Client: What is the starting design, and how does it sit on its target?

Consultant: It is an 81-residue minibinder against a gamma-glutamylcyclotransferase family protein from Verrucomicrobiales.

Target sequence: MSEIRHRVFVYGTLRSGGSNHHRMAGAVLVAPASVRGRLYRIDWYPGVVLDAESDAVVGEVYDVDGSMLAALDEYEGSEYRRVEATAALEDGNHVAALIWEWRLEVDEARRIESGDWLEAMPSQRSRSRKTSGGEDPRPPISGFAG

Starting binder: MSEELREWYKKRFFEIIFDPPLNPKEVFRKIKEKSLNVSDEEIEELIDILDEFIEDAPEGSKDIAFALLEFYEEILEKRNQ

Here is the predicted structure of the unmutated complex.
């Protein structure tokens, strides 16, 4: 009945269609949304640096309980910090939501200018259909982040 | 590469692809750190091992597996500059 609920904004592997979306099982999707910031490819996962002067980073707002919030903290790990941001919902409303902001250095060459992680990282199903000895099924992701 | 080292990598690759922990980024980082000083021939063996695992990888782990392949391919590329 009474429990603490948290709004969270997810922008990467936890999104609908993301590789780790199963970790959101039991969460209630509130709406597609965006935050202002800069999106970077860190590795097989992205990171955001919040910046009110930047373009939109695409994501989703969910409603989660305290136990799920703790599990998401563990999934994201120490290279992120959980902070509050303003999310713009698809309907034009703004809500406060928690976001895991990248806290380490970023590589500007890895900026995802579209602000959309899932657009930048094609589906694994699509890549599986492109396999051949002379063709790389996945473009190289240059560099790596620590 | 030694049999002990090969088994270490096989165990770690299996873990992050088929039985990932709550924080798979930590395991991923440990693999990369372990791999910084392996020889080119050892990297080629690791790529072969990864290719076998990727065939059966769950959809949710393919991004991790491809990221490891890219990491190893990039090491070889930088050494060949």
């Amino acid at each position: 009945m009474s429990e603490i609920r948290h709004r969270v904004f997810v922008y990467g592997t936890l999104r609908s269609g993301g590789s780790n979306h199963h970790r959101m099982a039991g969460a209630v999707l509130v709406a597609p949304a965006s935050v202002r910031g800069r999106l970077y490819r860190i590795d097989w996962y992205p990171g955001v640096v919040l910046d009110a002067e930047s373009d939109a980073v695409v994501g989703e707002v969910y409603d989660v309980d305290g136990s799920m919030l703790a599990a998401l903290d563990e999934y994201e790990g120490s290279e992120y910090r959980r902070v509050e941001a303003t999310a713009a919902l698809e309907d034009g409303n703004h809500v406060a939501a928690l976001i895991w902001e990248w806290r380490l250095e970023v590589d500007e060459a890895r900026r995802i200018e579209s602000g959309d992680w899932l657009e930048a990282m094609p589906s694994q199903r699509s890549r599986s259909r492109k396999t051949s000895g002379g063709e790389d099924p996945r473009p190289p992701i240059s560099g790596f982040a620590g | 590469m030694s049999e002990e080292l090969r088994e270490w990598y096989k165990k770690r690759f299996f873990e992050i692809i088929f039985d990932p922990p709550l924080n798979p980024k930590e395991v991923f980082r440990k693999i990369k750190e372990k791999s910084l000083n392996v020889s080119d021939e050892e990297i080629e063996e690791l790529i072969d091992i990864l290719d076998e695992f990727i065939e059966d990888a769950p959809e949710g782990s393919k991004d991790i597996a491809f990221a490891l392949l890219e990491f190893y391919e990039e090491i070889l590329e930088k050494r060949n500059q």

All structures and binding outcomes here are computed, not measured. The binder's second and fourth helices gather around the target's Trp44, touching it with Pro24, Lys25, Phe28, Asp63, Ile64 and Ala67. Binder Lys25 and Lys32 form salt bridges with target Glu76 and Asp43, respectively, and the loop before the second helix hydrogen-bonds to target Arg23. Each variant is compared with the parent, the best design so far.

Client: Does binding survive Ile64 to Phe and Lys78 to Phe intact?

Consultant: No, it is predicted to weaken. Phe64 rests on the target's Trp44 as isoleucine did, but the binder shifts, perhaps to accommodate the ring. Position 78 has no lasting contact either way.

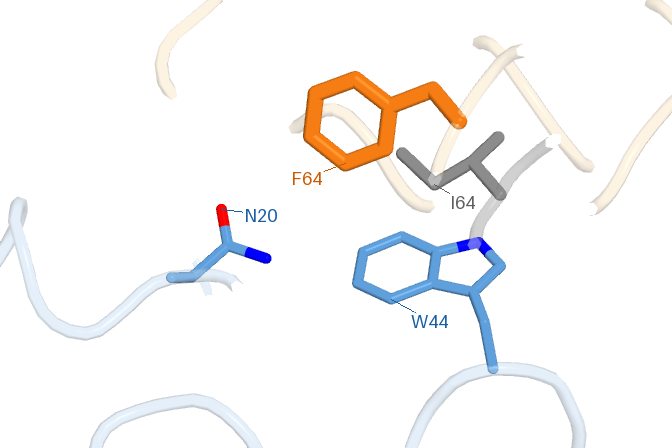
Ile64 to Phe near target Asn20 and Trp44, with the old side chain gray, the new one orange and target residues blue. These views use one predicted model apiece and draw its polar contacts as dashes; only those that persist from model to model count as bonds in the text.

Client: What do Lys25 to Arg, Phe28 to Leu and Glu74 to Asp do to the strength of the complex?

Consultant: They greatly weaken it in the prediction, leaving no reliable placement. Lys25 and Phe28 both lay against the target's Trp44, while binder Glu74 was peripheral. Disturbing two central residues together is a plausible cause.

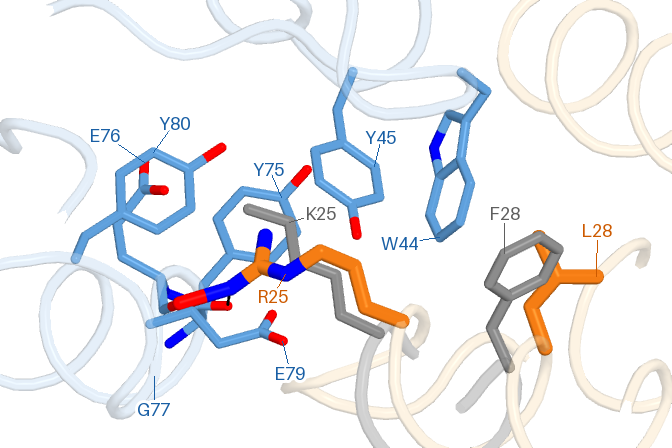
Lys25 to Arg and Phe28 to Leu near target Trp44, Tyr45 and Glu76.

Client: Is the variant with Lys25 to Glu and Glu70 to Ser better, worse or a tie?

Consultant: Worse, as modelled. Position 25 trades its salt bridge with target Glu76 for one with Arg23 and leaves Tyr45 as the binder shifts. Repulsion from Glu76 may drive this. Ser70 only grazes the target.

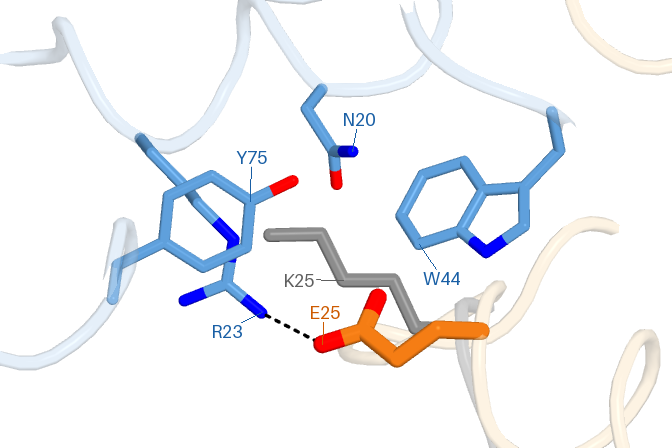
Lys25 to Glu near target Arg23 and Trp44, with the old binder laid onto the new pose.

Client: Does binding hold up with Leu22 to Tyr and Phe28 to Trp?

Consultant: No, predicted binding weakens. Tyr22 keeps leucine's contacts with target Arg23 and Glu74, and Trp28 adds a hydrogen bond to target Asp43. The binder shifts, but these contacts don't explain the loss.

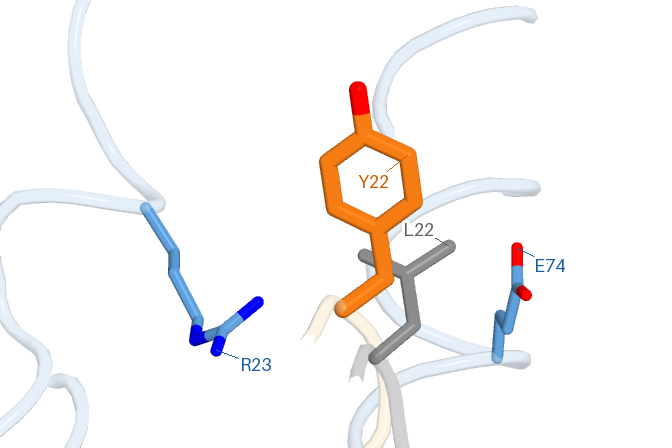
Leu22 to Tyr beside target Arg23 and Glu74.

Client: How do Pro21 to Ala and Phe28 to Tyr affect the complex's strength?

Consultant: Nothing notable is predicted. Ala21 keeps the bond to target Arg23, which uses the binder's backbone. Tyr28 preserves the ring packing and adds a hydrogen bond to target Asp43, without a net gain in this shifted pose.

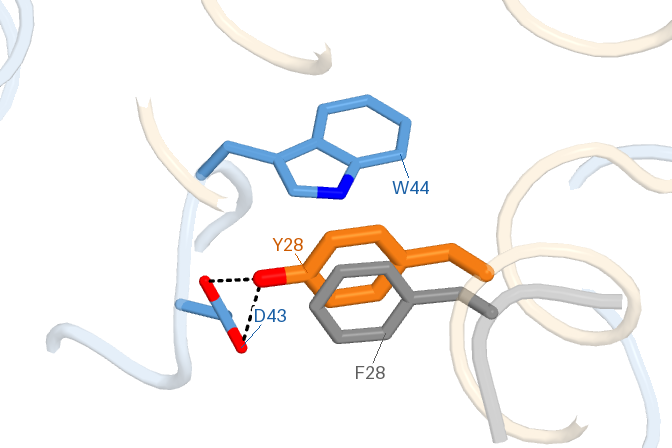
Phe28 to Tyr beside target Asp43 and Trp44.

Client: How would you tag Leu22 to Glu, Lys32 to Met and Lys62 to Ser?

Consultant: Far worse, with no dependable pose predicted. Met32 cannot form lysine's salt bridge to target Asp43, and Glu22 puts an acid where leucine touched target Glu74. Either could hurt, whereas Lys62 had no regular partner.

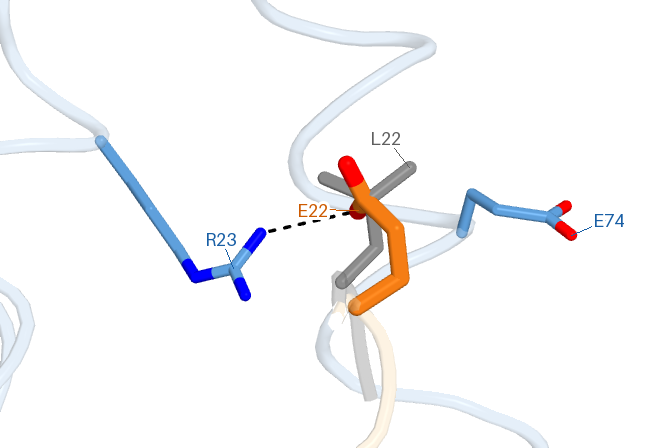
Leu22 to Glu near target Arg23 and Glu74.

Client: Does binding survive Lys32 to Arg and Gly60 to Met?

Consultant: It is predicted to weaken. Arg32 keeps the bridge to target Asp43 and adds one to Glu79, while Met60 reaches target His22. The binder shifts, and the added contacts leave the decline unexplained.

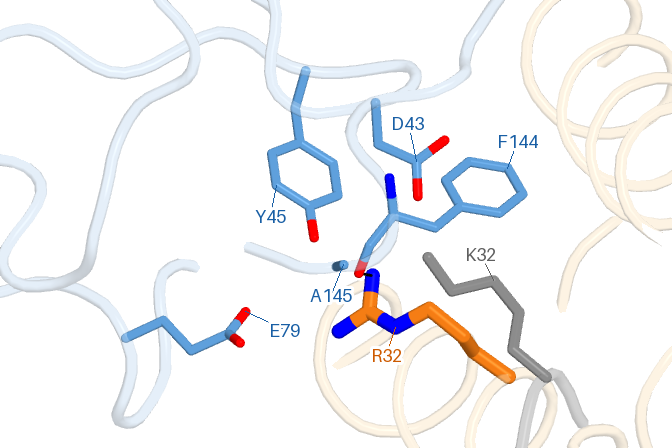
Lys32 to Arg near target Asp43 and Glu79.

Client: What do Lys32 to Pro and Phe66 to Asn do to binding strength?

Consultant: They sharply reduce it in the model, and the placement becomes uncertain. Proline gives up the bridge to target Asp43 and probably distorts the second helix. Asn66 also replaces a ring that touched target Gln124, so the blame cannot be divided.

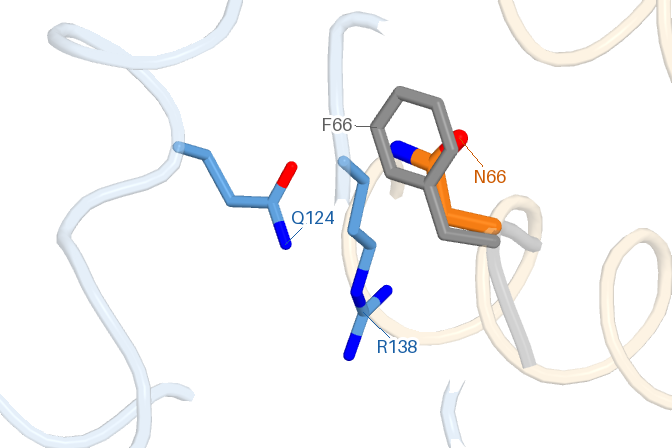
Phe66 to Asn near target Gln124 and Arg138, with the variant laid onto the earlier design's pose.

Client: Better, worse or tie for Phe14 to Tyr, Glu55 to Pro and Asp56 to Tyr?

Consultant: Better, by prediction, and this becomes the parent. None of these positions had a stable contact before. Now the binder shifts and engages the target's C-terminal stretch: Tyr14 on Ile141, Pro55 on Thr131, and Tyr56 on Asp136 and Pro139. That added surface probably helps, since aromatic rings suit proline and isoleucine.

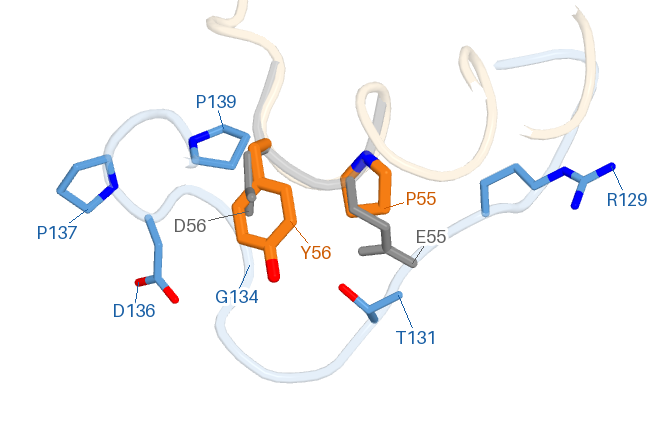
Asp56 to Tyr and Glu55 to Pro near target Thr131, Asp136 and Pro139, with the old binder laid onto the new pose.

Client: Does binding stay intact with Pro20 to Gln, Phe28 to Tyr and Phe66 to Asp?

Consultant: Yes, and it is predicted to improve, so all three carry forward. Gln20 hydrogen-bonds to target His22, where proline only brushed Arg23. Tyr28 again bonds to target Asp43, and Asp66 leaves target Arg125 but stays against the oppositely charged Arg127. Tyr28 appeared in the earlier tie, so it cannot simply take the credit.

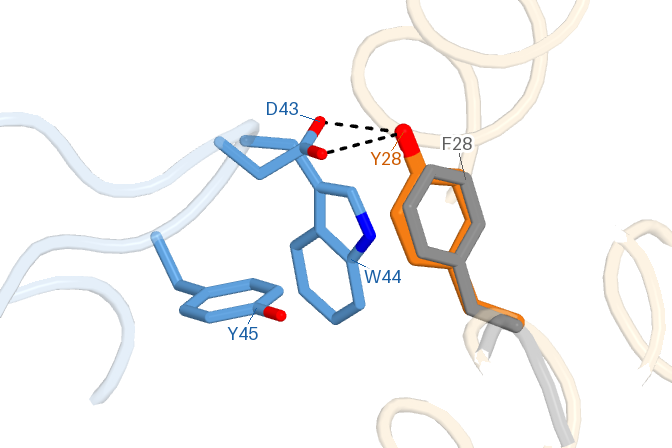
Phe28 to Tyr near target Asp43, Trp44 and Tyr45.

Client: What effect do Tyr14 to Ile and Ala67 to Lys have on the complex?

Consultant: They weaken it, as computed. Ile14 loses the ring's contacts with target Pro139 and Ile141. Lys67 still touches target Trp44 but brings a positive charge close to target Arg41. Lost packing and repulsion may both contribute.

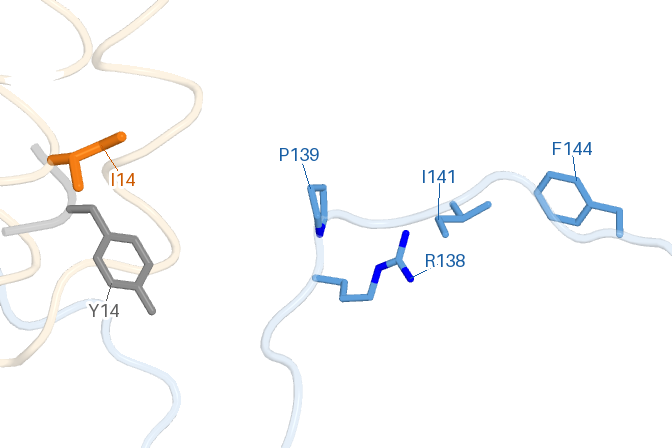
Tyr14 to Ile near target Pro139 and Ile141.

Client: Which tag fits Glu3 to Met, Asp63 to Ser and Glu73 to Met?

Consultant: A predicted tie, so the parent stays. Neither methionine settles on the target. Asp63 hydrogen-bonded to target Ser19 and leaned on Trp44, while the shorter serine only skims them, suggesting those contacts are dispensable here.

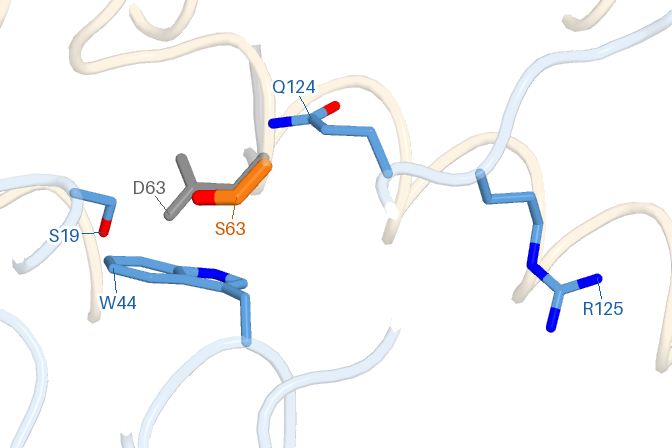
Asp63 to Ser near target Ser19 and Trp44.

Client: Does binding withstand Phe18 to Lys and Gln20 to Pro?

Consultant: No, a large drop is predicted. Lys18 loses the ring's packing on target Pro139, and Pro20 loses the hydrogen bond to target His22. The binder shifts, and its Lys25 loses its bond to target Tyr80, so the damage seems to spread.

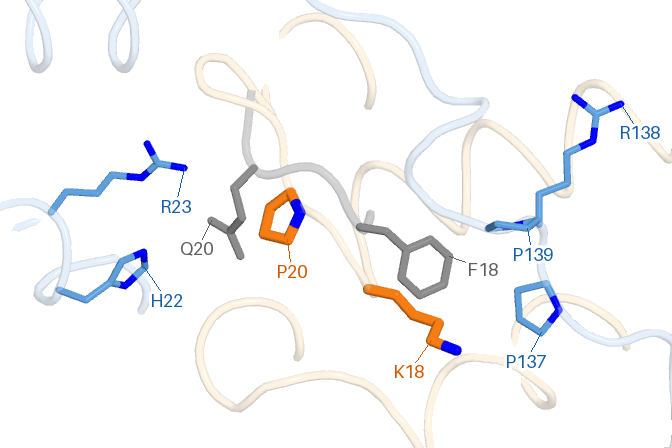
Phe18 to Lys and Gln20 to Pro near target His22 and Pro139.

Client: How does strength respond to Arg6 to Asn, Lys25 to Arg and Glu70 to Ala?

Consultant: It falls in the prediction. Arg25 keeps the salt bridge to target Glu76 but hydrogen-bonds to the Tyr75 backbone instead of Tyr80. Asn6 loses arginine's contact with target Gly146, and Ala70 hardly touches anything. Either the altered fit at 25 or the loss at 6 could matter.

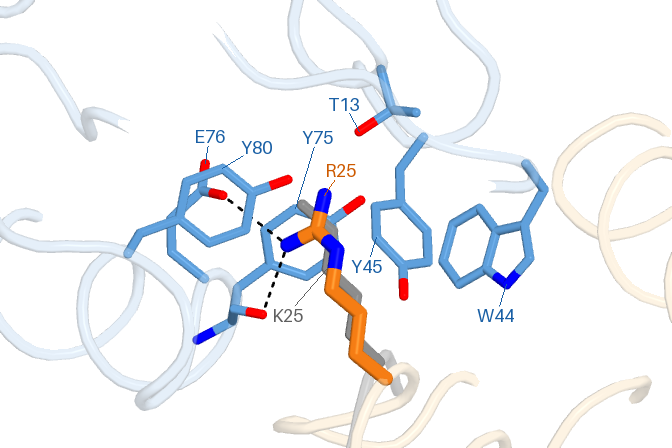
Lys25 to Arg near target Tyr75, Glu76 and Tyr80.

Client: Is Tyr14 to Asn with Lys25 to Gln better, worse or a tie?

Consultant: Far worse, as modelled. Neutral Gln25 still touches target Trp44 and Tyr45 but loses Tyr75, Tyr80 and the Glu76 salt bridge. Asn14 leaves target Pro139 and scarcely reaches Ile141. Both patches seem to loosen together.

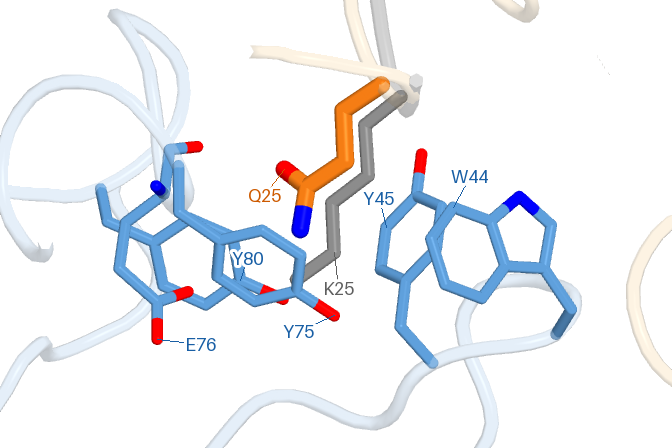
Lys25 to Gln near target Trp44, Tyr45 and Glu76.

Client: Does binding survive Pro24 to Leu and Asp66 to Glu?

Consultant: Yes, and predicted binding improves, making this the parent. Leu24 leaves target Arg23 but keeps Trp44 and Tyr75, whose rings may suit its larger hydrophobic side chain. Glu66 lets go of target Arg127. Elsewhere, binder Tyr14 and Phe18 gain contact with target Phe144, which may also help.

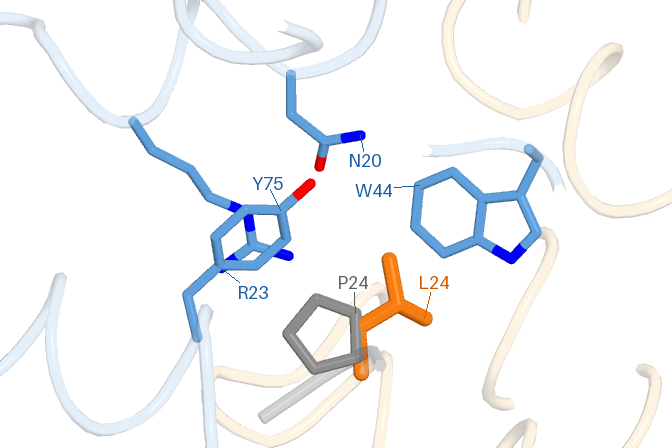
Pro24 to Leu near target Arg23, Trp44 and Tyr75.

Client: What do Asp19 to Trp, Lys25 to Leu and Phe53 to Met do to the complex's strength?

Consultant: They are predicted to weaken it greatly. Trp19 exchanges a salt bridge with target Arg138 for packing on Phe144, which Met53 no longer touches. Leu25 keeps much of lysine's packing but cannot bridge to target Glu76. Nonpolar contact apparently fails to make up for these losses.

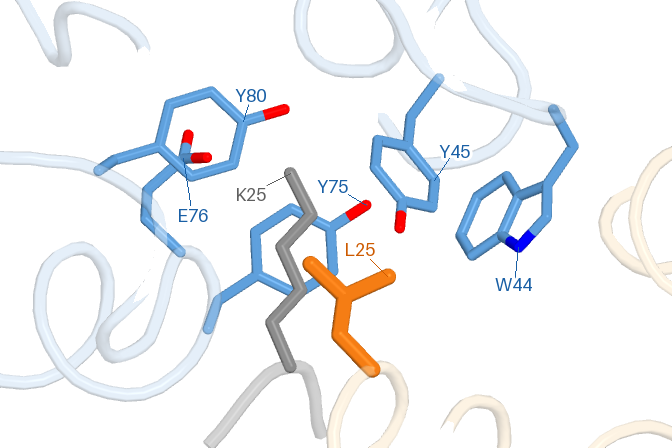
Lys25 to Leu near target Trp44, Tyr45 and Glu76.

Client: Which design comes out best?

Consultant: The one carrying Tyr14, Gln20, Leu24, Tyr28, Pro55, Tyr56 and Glu66. Its modelled interface is confident, and it is predicted to bind far better than the start.

Final binder: MSEELREWYKKRFYEIIFDQPLNLKEVYRKIKEKSLNVSDEEIEELIDILDEFIPYAPEGSKDIAEALLEFYEEILEKRNQ

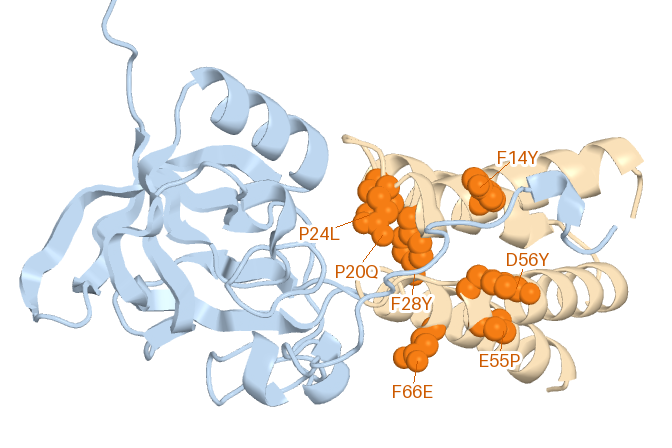
The whole final complex, with the target pale blue, the binder pale orange and side chains that differ from the start as orange spheres.

Client: So what does this target want from a binder?

Consultant: The predictions favor two patches, though replacements came in groups, so individual roles are inferred. Around the target's Trp44, they favor hydrophobic Leu24, Ile64 and small Ala67, with an aromatic ring at 28. Binder Lys25 and Lys32 pair with target Glu76 and Asp43, and every variant replacing either fared worse, even with arginine.

Along the target's tail, they favor aromatic residues at binder positions 14, 18, 53 and 56 against target Pro139, Ile141 and Phe144, with binder Asp19 pairing with target Arg138. Positions 63 and 66 look more tolerant. The predictions argue against removing those rings or salt bridges, placing positive charge at 67 near target Arg41, or putting proline at 32 within the helix.